# Designing a minibinder for GrpE

The target is protein GrpE from Gammaproteobacteria.

Target sequence: MSNDVKRNEQVDELKEAAEASGEEVQGGEPQAEQGEVSELDALKSQVQEFQEQMLRSQAEMQNVRRRAEIDVEKAHKFALEKFVKELLPVADSLEKAVESTEGQGNAGELVASIRQGVEMTLSLFVSSLKKFNVEPLNPVGEPFDPQQHEAMSMVPAPDAEPNSVVAVVQKGYLLNGRVVRPAMVVVAKAQDAPKIDEQA

Starting binder sequence: SEIEKKLRFYAKAILDAMRLQYRLIKEEMKENGIDFSELEEYFEKSFKRMQKALANNNFEEFDKIWKKAFEYLAKV

The predicted pose of the binder on its target:
Amino acid sequence: MSNDVKRNEQVDELKEAAEASGEEVQGGEPQAEQGEVSELDALKSQVQEFQEQMLRSQAEMQNVRRRAEIDVEKAHKFALEKFVKELLPVADSLEKAVESTEGQGNAGELVASIRQGVEMTLSLFVSSLKKFNVEPLNPVGEPFDPQQHEAMSMVPAPDAEPNSVVAVVQKGYLLNGRVVRPAMVVVAKAQDAPKIDEQA
Amino acid sequence: SEIEKKLRFYAKAILDAMRLQYRLIKEEMKENGIDFSELEEYFEKSFKRMQKALANNNFEEFDKIWKKAFEYLAKV
């Protein structure tokens, strides 16, 4: 039987046991009065036990509610992160468009106007992302950090510090300081220590 | 032509980004309880016209609509 049913049965059993003890032991009032006092103490104990169990149940409900509130907050953070991930390809596309306008000669006023529009739109978009605590991760010249960067390749770069980022192929992004997408980087190859020739 | 391919690429990048920028602003206004309905009607009409202009390779029409919509988007 469940704990709730067991406790209801326990109350019924206590009354039944008190009746058997207080009413069947002796036929005089002293035995009935002793049985009544014993039943009163047993009932007081039962009340205290139910009160303690009620407090445990209330605490458990508060824990369940707190867990539910945490789960709702996680769901909101997941939805926000998923939405931000939809924005990143658009930021990438704008950046590629800006890069490609530098390689295309002026073909006229219209091309120049729309090219300027790409640059202005990128600037506005980045500013809006910052309002939502979405920040770009562009670690050129910084040490490689496997928590925030993903190395696409390692290249010899004698002018760069070993194990540093020499190029960013695709910017990463942070949301409220957490990595939503790592930066895709090219890392400077670590140099081997020079060998020391020893003679026997 | 190669010029038309570039113009289409630039215009699509602008349109996609401005549609998403609009969604960001709309969500921000909704969270703050600010009525966005008049600007919403304007932006939705503007994006439809930009998309139609892009589909017809009418980049002069696209450019005119874009510039005006960008002014409003930047004020928010």

All structures and binding outcomes here are computed predictions, not measurements.

## Candidate 1

Q: What follows from swapping the binder's aspartate 63 to serine, in helix 3?

A: The swap is predicted to weaken binding. Asp63 rests against target Leu110 and Ile114 and hydrogen-bonds to Ser113. Serine may be too short to do the same, though this variant cannot be placed reliably. The starting design remains the parent sequence.

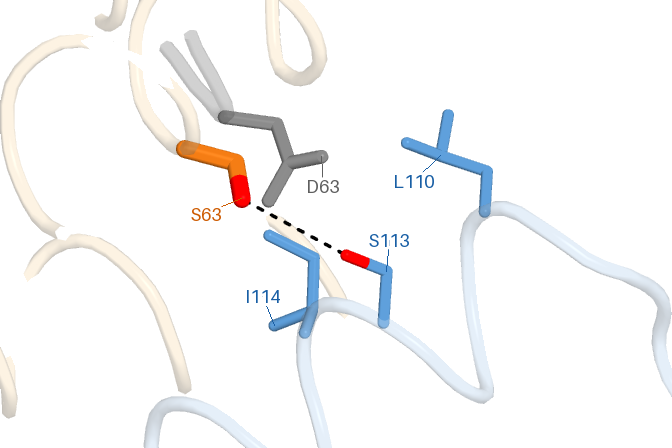
Aspartate 63 (gray) to serine (orange), with target Leu110, Ser113 and Ile114 (blue). The close-ups each come from a single predicted structure, whose polar contacts are dashed; the text counts only contacts that most of the models share.

## Candidate 2

Q: How does tyrosine 10 to methionine, in binder helix 1, fare?

A: It is expected to enhance affinity greatly. Methionine keeps tyrosine's contacts with target Thr101, Ile114 and Val118, and trades Ala97 for Arg115. A flexible nonpolar chain probably fits this patch better than a rigid ring. This becomes the parent sequence.

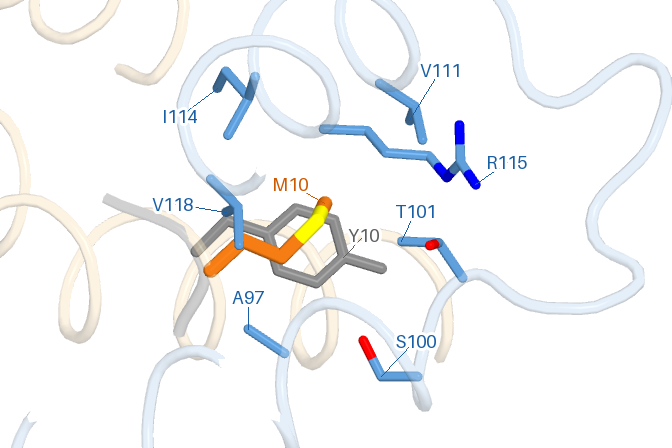
Tyrosine 10 to methionine, near target Thr101, Ile114, Arg115 and Val118.

## Candidate 3

Q: What about glutamate 28 to tyrosine with glutamate 31 to glutamine, in binder helix 1?

A: Binding is predicted to weaken sharply, and both swaps are dropped. Neither position engages the target steadily before or after, so the contacts leave this result unexplained.

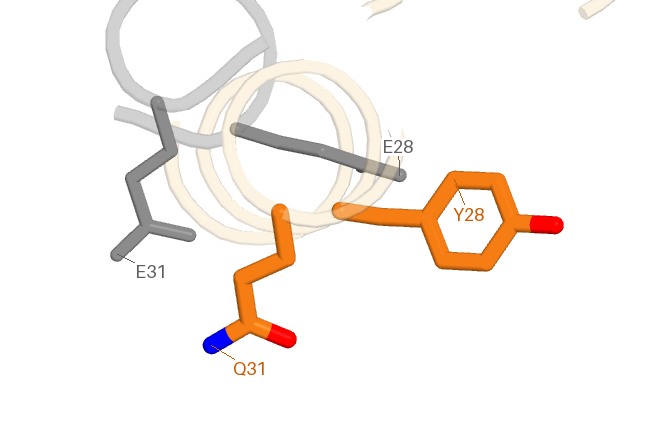
Glutamate 28 to tyrosine and glutamate 31 to glutamine, with no target residue near enough to draw.

## Candidate 4

Q: Suppose binder helix 1 takes lysine 6 to leucine and glutamate 31 to glutamine?

A: The pair is expected to reduce affinity and is discarded. Lys6 lies against target Gln104, whereas Leu6 meets target Thr101. Position 31 still has no steady partner. Gln31 also appears in the previous candidate, but neither isolates its effect.

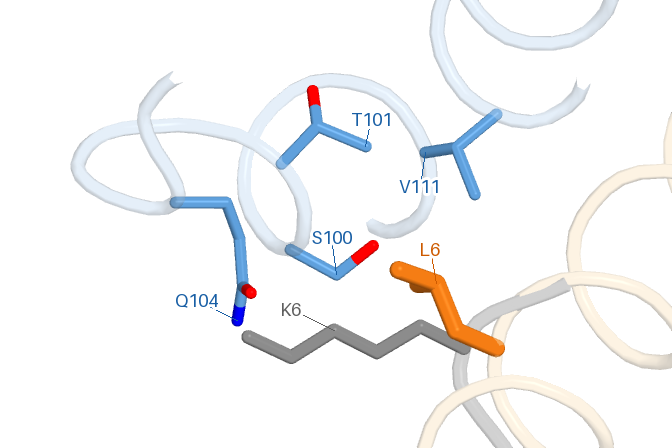
Lysine 6 to leucine, near target Thr101 and Gln104.

## Candidate 5

Q: What do tryptophan 66 to glutamine and alanine 74 to lysine do in binder helix 3?

A: Together they are predicted to strengthen binding, and both enter the parent sequence. Trp66 covers target Gly117, while Gln66 only grazes it and Thr121. Position 74 makes no lasting contact. Binder Asp63 and Lys67 gain contacts with target Ser113, so the helix may settle better, though neither swap can take sole credit.

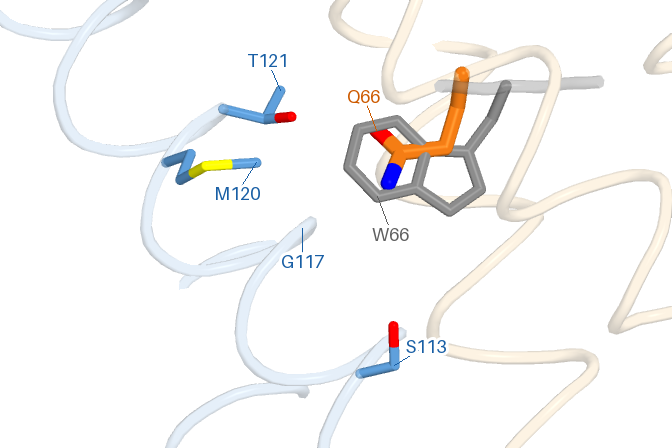
Tryptophan 66 to glutamine, near target Gly117 and Thr121.

## Candidate 6

Q: What comes of glutamine 21 to isoleucine and arginine 23 to valine, in binder helix 1?

A: They are expected to enhance affinity, and the parent sequence takes both. Ile21 keeps contact with target Leu124, gives up glutamine's hydrogen bond to Ser128 and reaches Phe125, plausibly a better match for these nonpolar neighbors. Val23 loses arginine's faint contact with target Phe83 and Glu86, and may also contribute.

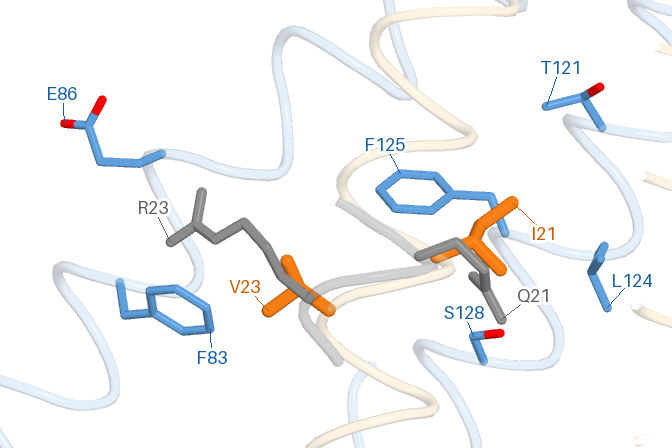
Glutamine 21 to isoleucine and arginine 23 to valine, with target Phe83, Glu86, Leu124 and Phe125.

## Candidate 7

Q: How does the binder respond to alanine 11 to proline in helix 1 and lysine 67 to phenylalanine in helix 3?

A: A large drop in affinity is expected, so neither is kept. Pro11 presses on target Ile114, which alanine only brushes, but proline tends to disrupt helices. Phe67 exchanges lysine's hydrogen bonds to target Ser113 for contact with Met120. Either swap could be responsible.

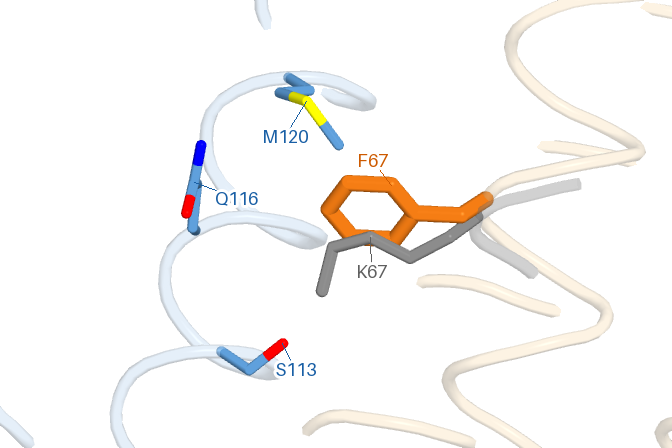
Lysine 67 to phenylalanine, near target Ser113 and Met120.

## Candidate 8

Q: What about alanine 17 to serine in binder helix 1, plus glutamate 60 to isoleucine in helix 3?

A: This pair is predicted to weaken binding greatly and is set aside. Each keeps its target partner, Leu94 and Leu110 respectively. However, binder Ala13 loses target Ser93 and Leu94, and binder Leu20 loses target Phe125. A hydroxyl facing Leu94 might unsettle helix 1, though Ile60 could also matter.

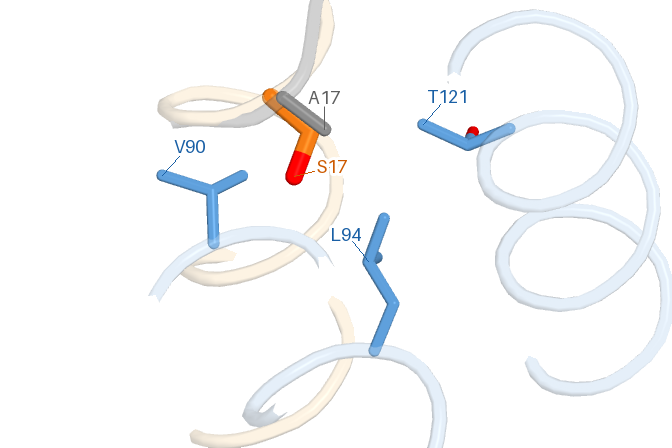
Alanine 17 to serine, near target Val90, Leu94 and Thr121.

## Candidate 9

Q: What is the effect of glutamate 28 to glutamine, in binder helix 1?

A: Predicted affinity is about the same, and the parent sequence stands. Glu28 now forms a salt bridge with target Lys131. Glutamine instead lies against Lys131 and Phe132, which may offset the lost charge pairing.

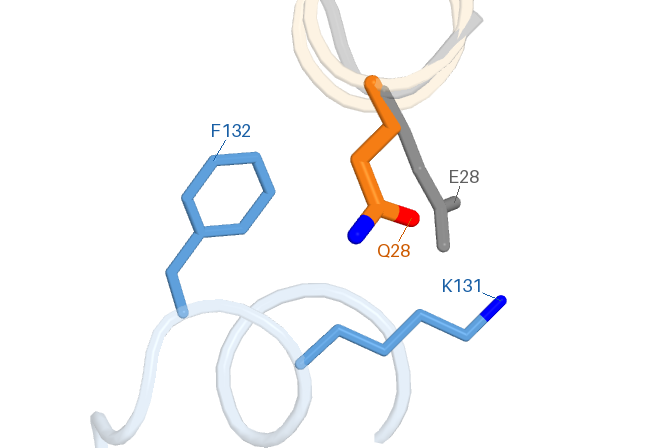
Glutamate 28 to glutamine, near target Lys131 and Phe132.

## Candidate 10

Q: How does isoleucine 21 to lysine, in binder helix 1, compare?

A: It is expected to reduce affinity, so Ile21 stays. Lysine still meets target Leu124 and hydrogen-bonds to Ser128, but loses Phe125. Nonpolar packing appears to be worth more here than that hydrogen bond.

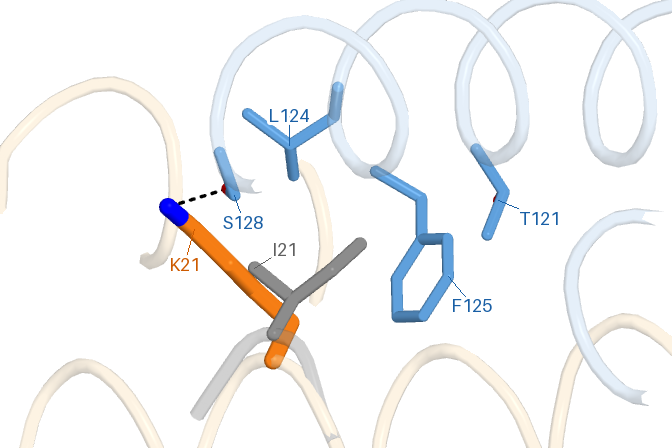
Isoleucine 21 to lysine, near target Leu124, Phe125 and Ser128.

## Candidate 11

Q: Suppose the binder takes phenylalanine 9 to histidine in helix 1 and phenylalanine 70 to leucine in helix 3?

A: Little change in binding is predicted, and neither is adopted. His9 keeps target Ala97 but loses Lys96. Leu70 keeps target Met120 and shifts from Leu124 to Gly117 and Thr121, suggesting that another nonpolar shape can serve.

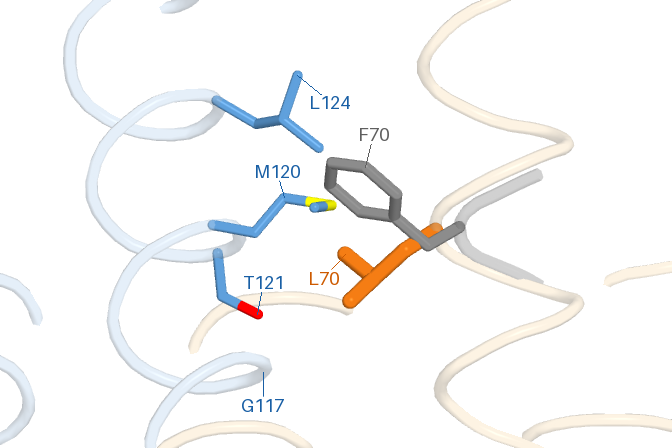
Phenylalanine 70 to leucine, near target Gly117, Met120, Thr121 and Leu124.

## Candidate 12

Q: What does lysine 67 to methionine do in binder helix 3?

A: Affinity is expected to hold roughly steady, and Lys67 remains. Lysine hydrogen-bonds to target Ser113, including its backbone, while methionine only skims that residue. Those bonds therefore seem dispensable.

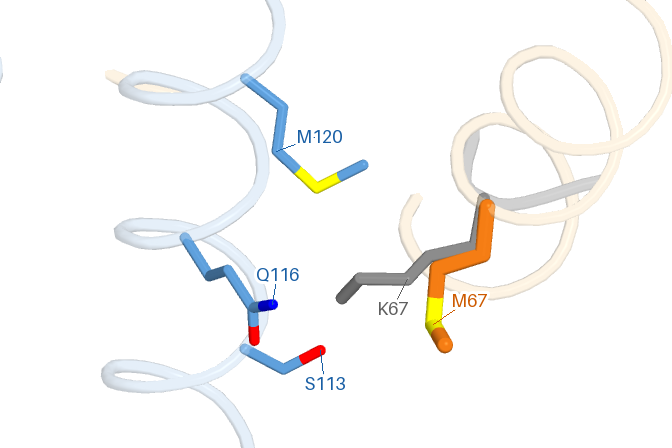
Lysine 67 to methionine, near target Ser113, Gln116 and Met120.

## Candidate 13

Q: What follows from leucine 24 to isoleucine in binder helix 1 and glutamate 60 to glutamine in helix 3?

A: Predicted binding is essentially unchanged, and the parent sequence is retained. Both conservative swaps preserve their contacts: position 24 with target Ser128 and Phe132, and position 60 with target Leu110.

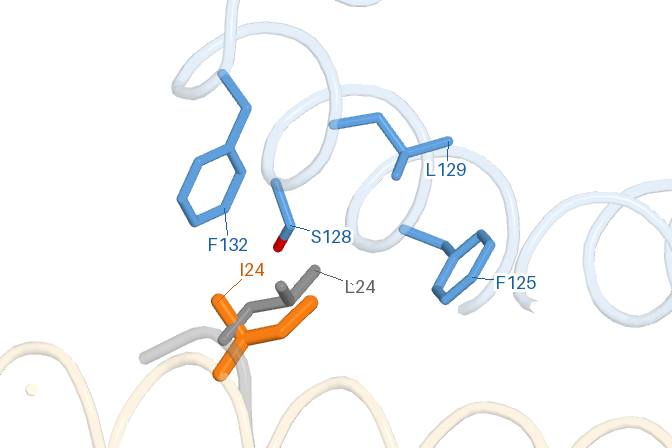
Leucine 24 to isoleucine, near target Ser128 and Phe132.

## Candidate 14

Q: How do aspartate 16 to phenylalanine in binder helix 1 and phenylalanine 70 to tryptophan in helix 3 fare?

A: They are predicted to weaken binding severely and are dropped. Asp16 grazes target Val90, and Phe70 sits against target Met120 and Leu124. Larger rings might crowd the interface, but the variant's placement is too uncertain to tell.

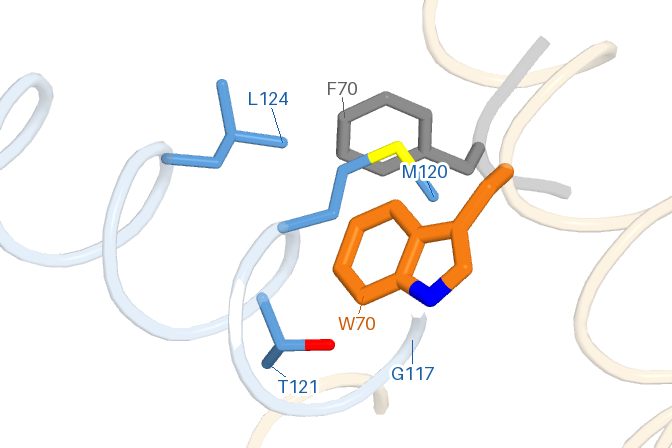
Phenylalanine 70 to tryptophan, near target Met120 and Leu124.

## Candidate 15

Q: What about glutamate 60 to lysine, in binder helix 3?

A: Similar affinity is expected, so Glu60 stays. Both side chains lean on target Leu110, probably through their hydrocarbon stems, which would explain why reversing the charge matters little.

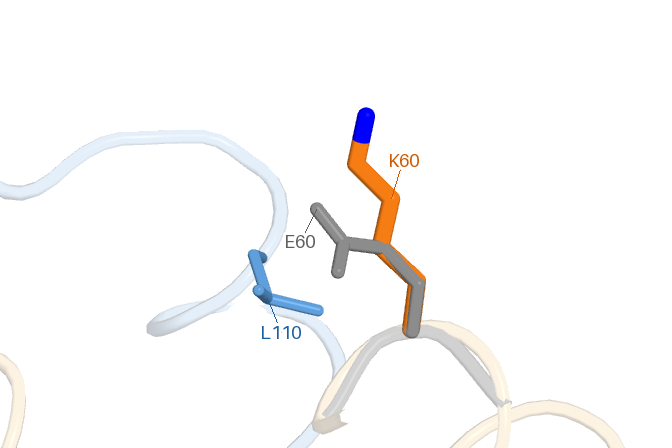
Glutamate 60 to lysine, beside target Leu110.

## Candidate 16

Q: What comes of phenylalanine 9 to asparagine and alanine 13 to isoleucine, in binder helix 1?

A: Binding is predicted to stay about level, and neither is carried forward. Asn9 loses the ring's contacts with target Lys96 and Ala97, while Ile13 keeps alanine's with target Ser93 and Leu94. Binder Gln66 gains hydrogen bonds to target Gly117 and Thr121, perhaps compensating.

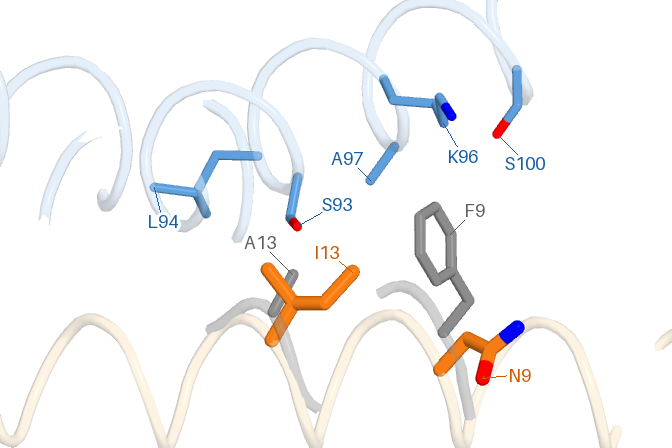
Alanine 13 to isoleucine and phenylalanine 9 to asparagine, with target Ser93, Leu94, Lys96 and Ala97.

## Candidate 17

Q: Suppose the binder takes alanine 17 to tyrosine in helix 1 and aspartate 63 to methionine in helix 3?

A: The pair is expected to reduce affinity greatly and is discarded. No reliable bound arrangement emerges. Tyrosine may be too bulky for alanine's place against target Leu94, and methionine cannot reproduce aspartate's hydrogen bond to target Ser113.

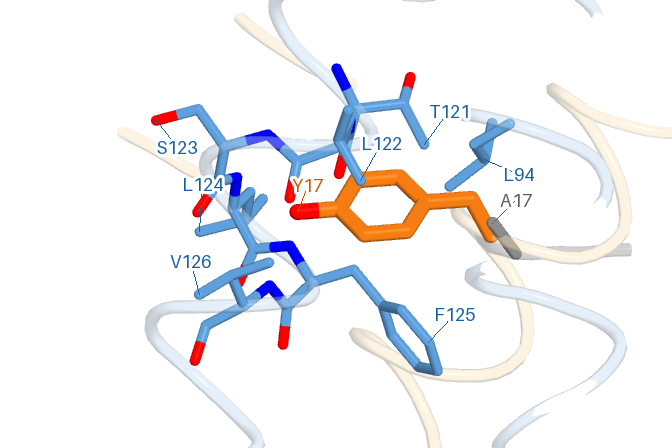
Alanine 17 to tyrosine, overlaid on the earlier design's pose, near target Leu94, Thr121 and Phe125.

## What the predictions favor

Candidate 6 is the best design, predicted to bind far more strongly than the start. It carries Met10, Ile21, Val23, Gln66 and Lys74.

Final binder sequence: SEIEKKLRFMAKAILDAMRLIYVLIKEEMKENGIDFSELEEYFEKSFKRMQKALANNNFEEFDKIQKKAFEYLKKV

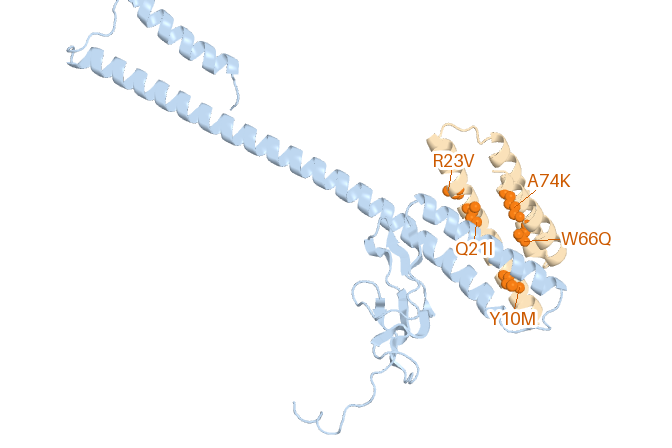
The final complex, with the target pale blue, the binder pale orange and changed side chains as orange spheres.

The predictions favor a nonpolar face on binder helix 1, built from Leu7, Met10, Ala13, Ile14, Ala17, Leu20, Ile21 and Leu24. The clearest preferences are flexible methionine over tyrosine at 10 and nonpolar isoleucine over lysine at 21. Helix 3 adds Asp63, hydrogen-bonded to target Ser113, and nonpolar Phe70 and Leu73 against target Leu124. Binder positions 9, 60 and 67 tolerate some variety.

The predictions argue against serine at 63. On the less certain evidence of paired swaps, they also discourage proline at 11, polar or bulky residues at 17, larger rings at 16 and 70 together, and replacing Glu31 with glutamine.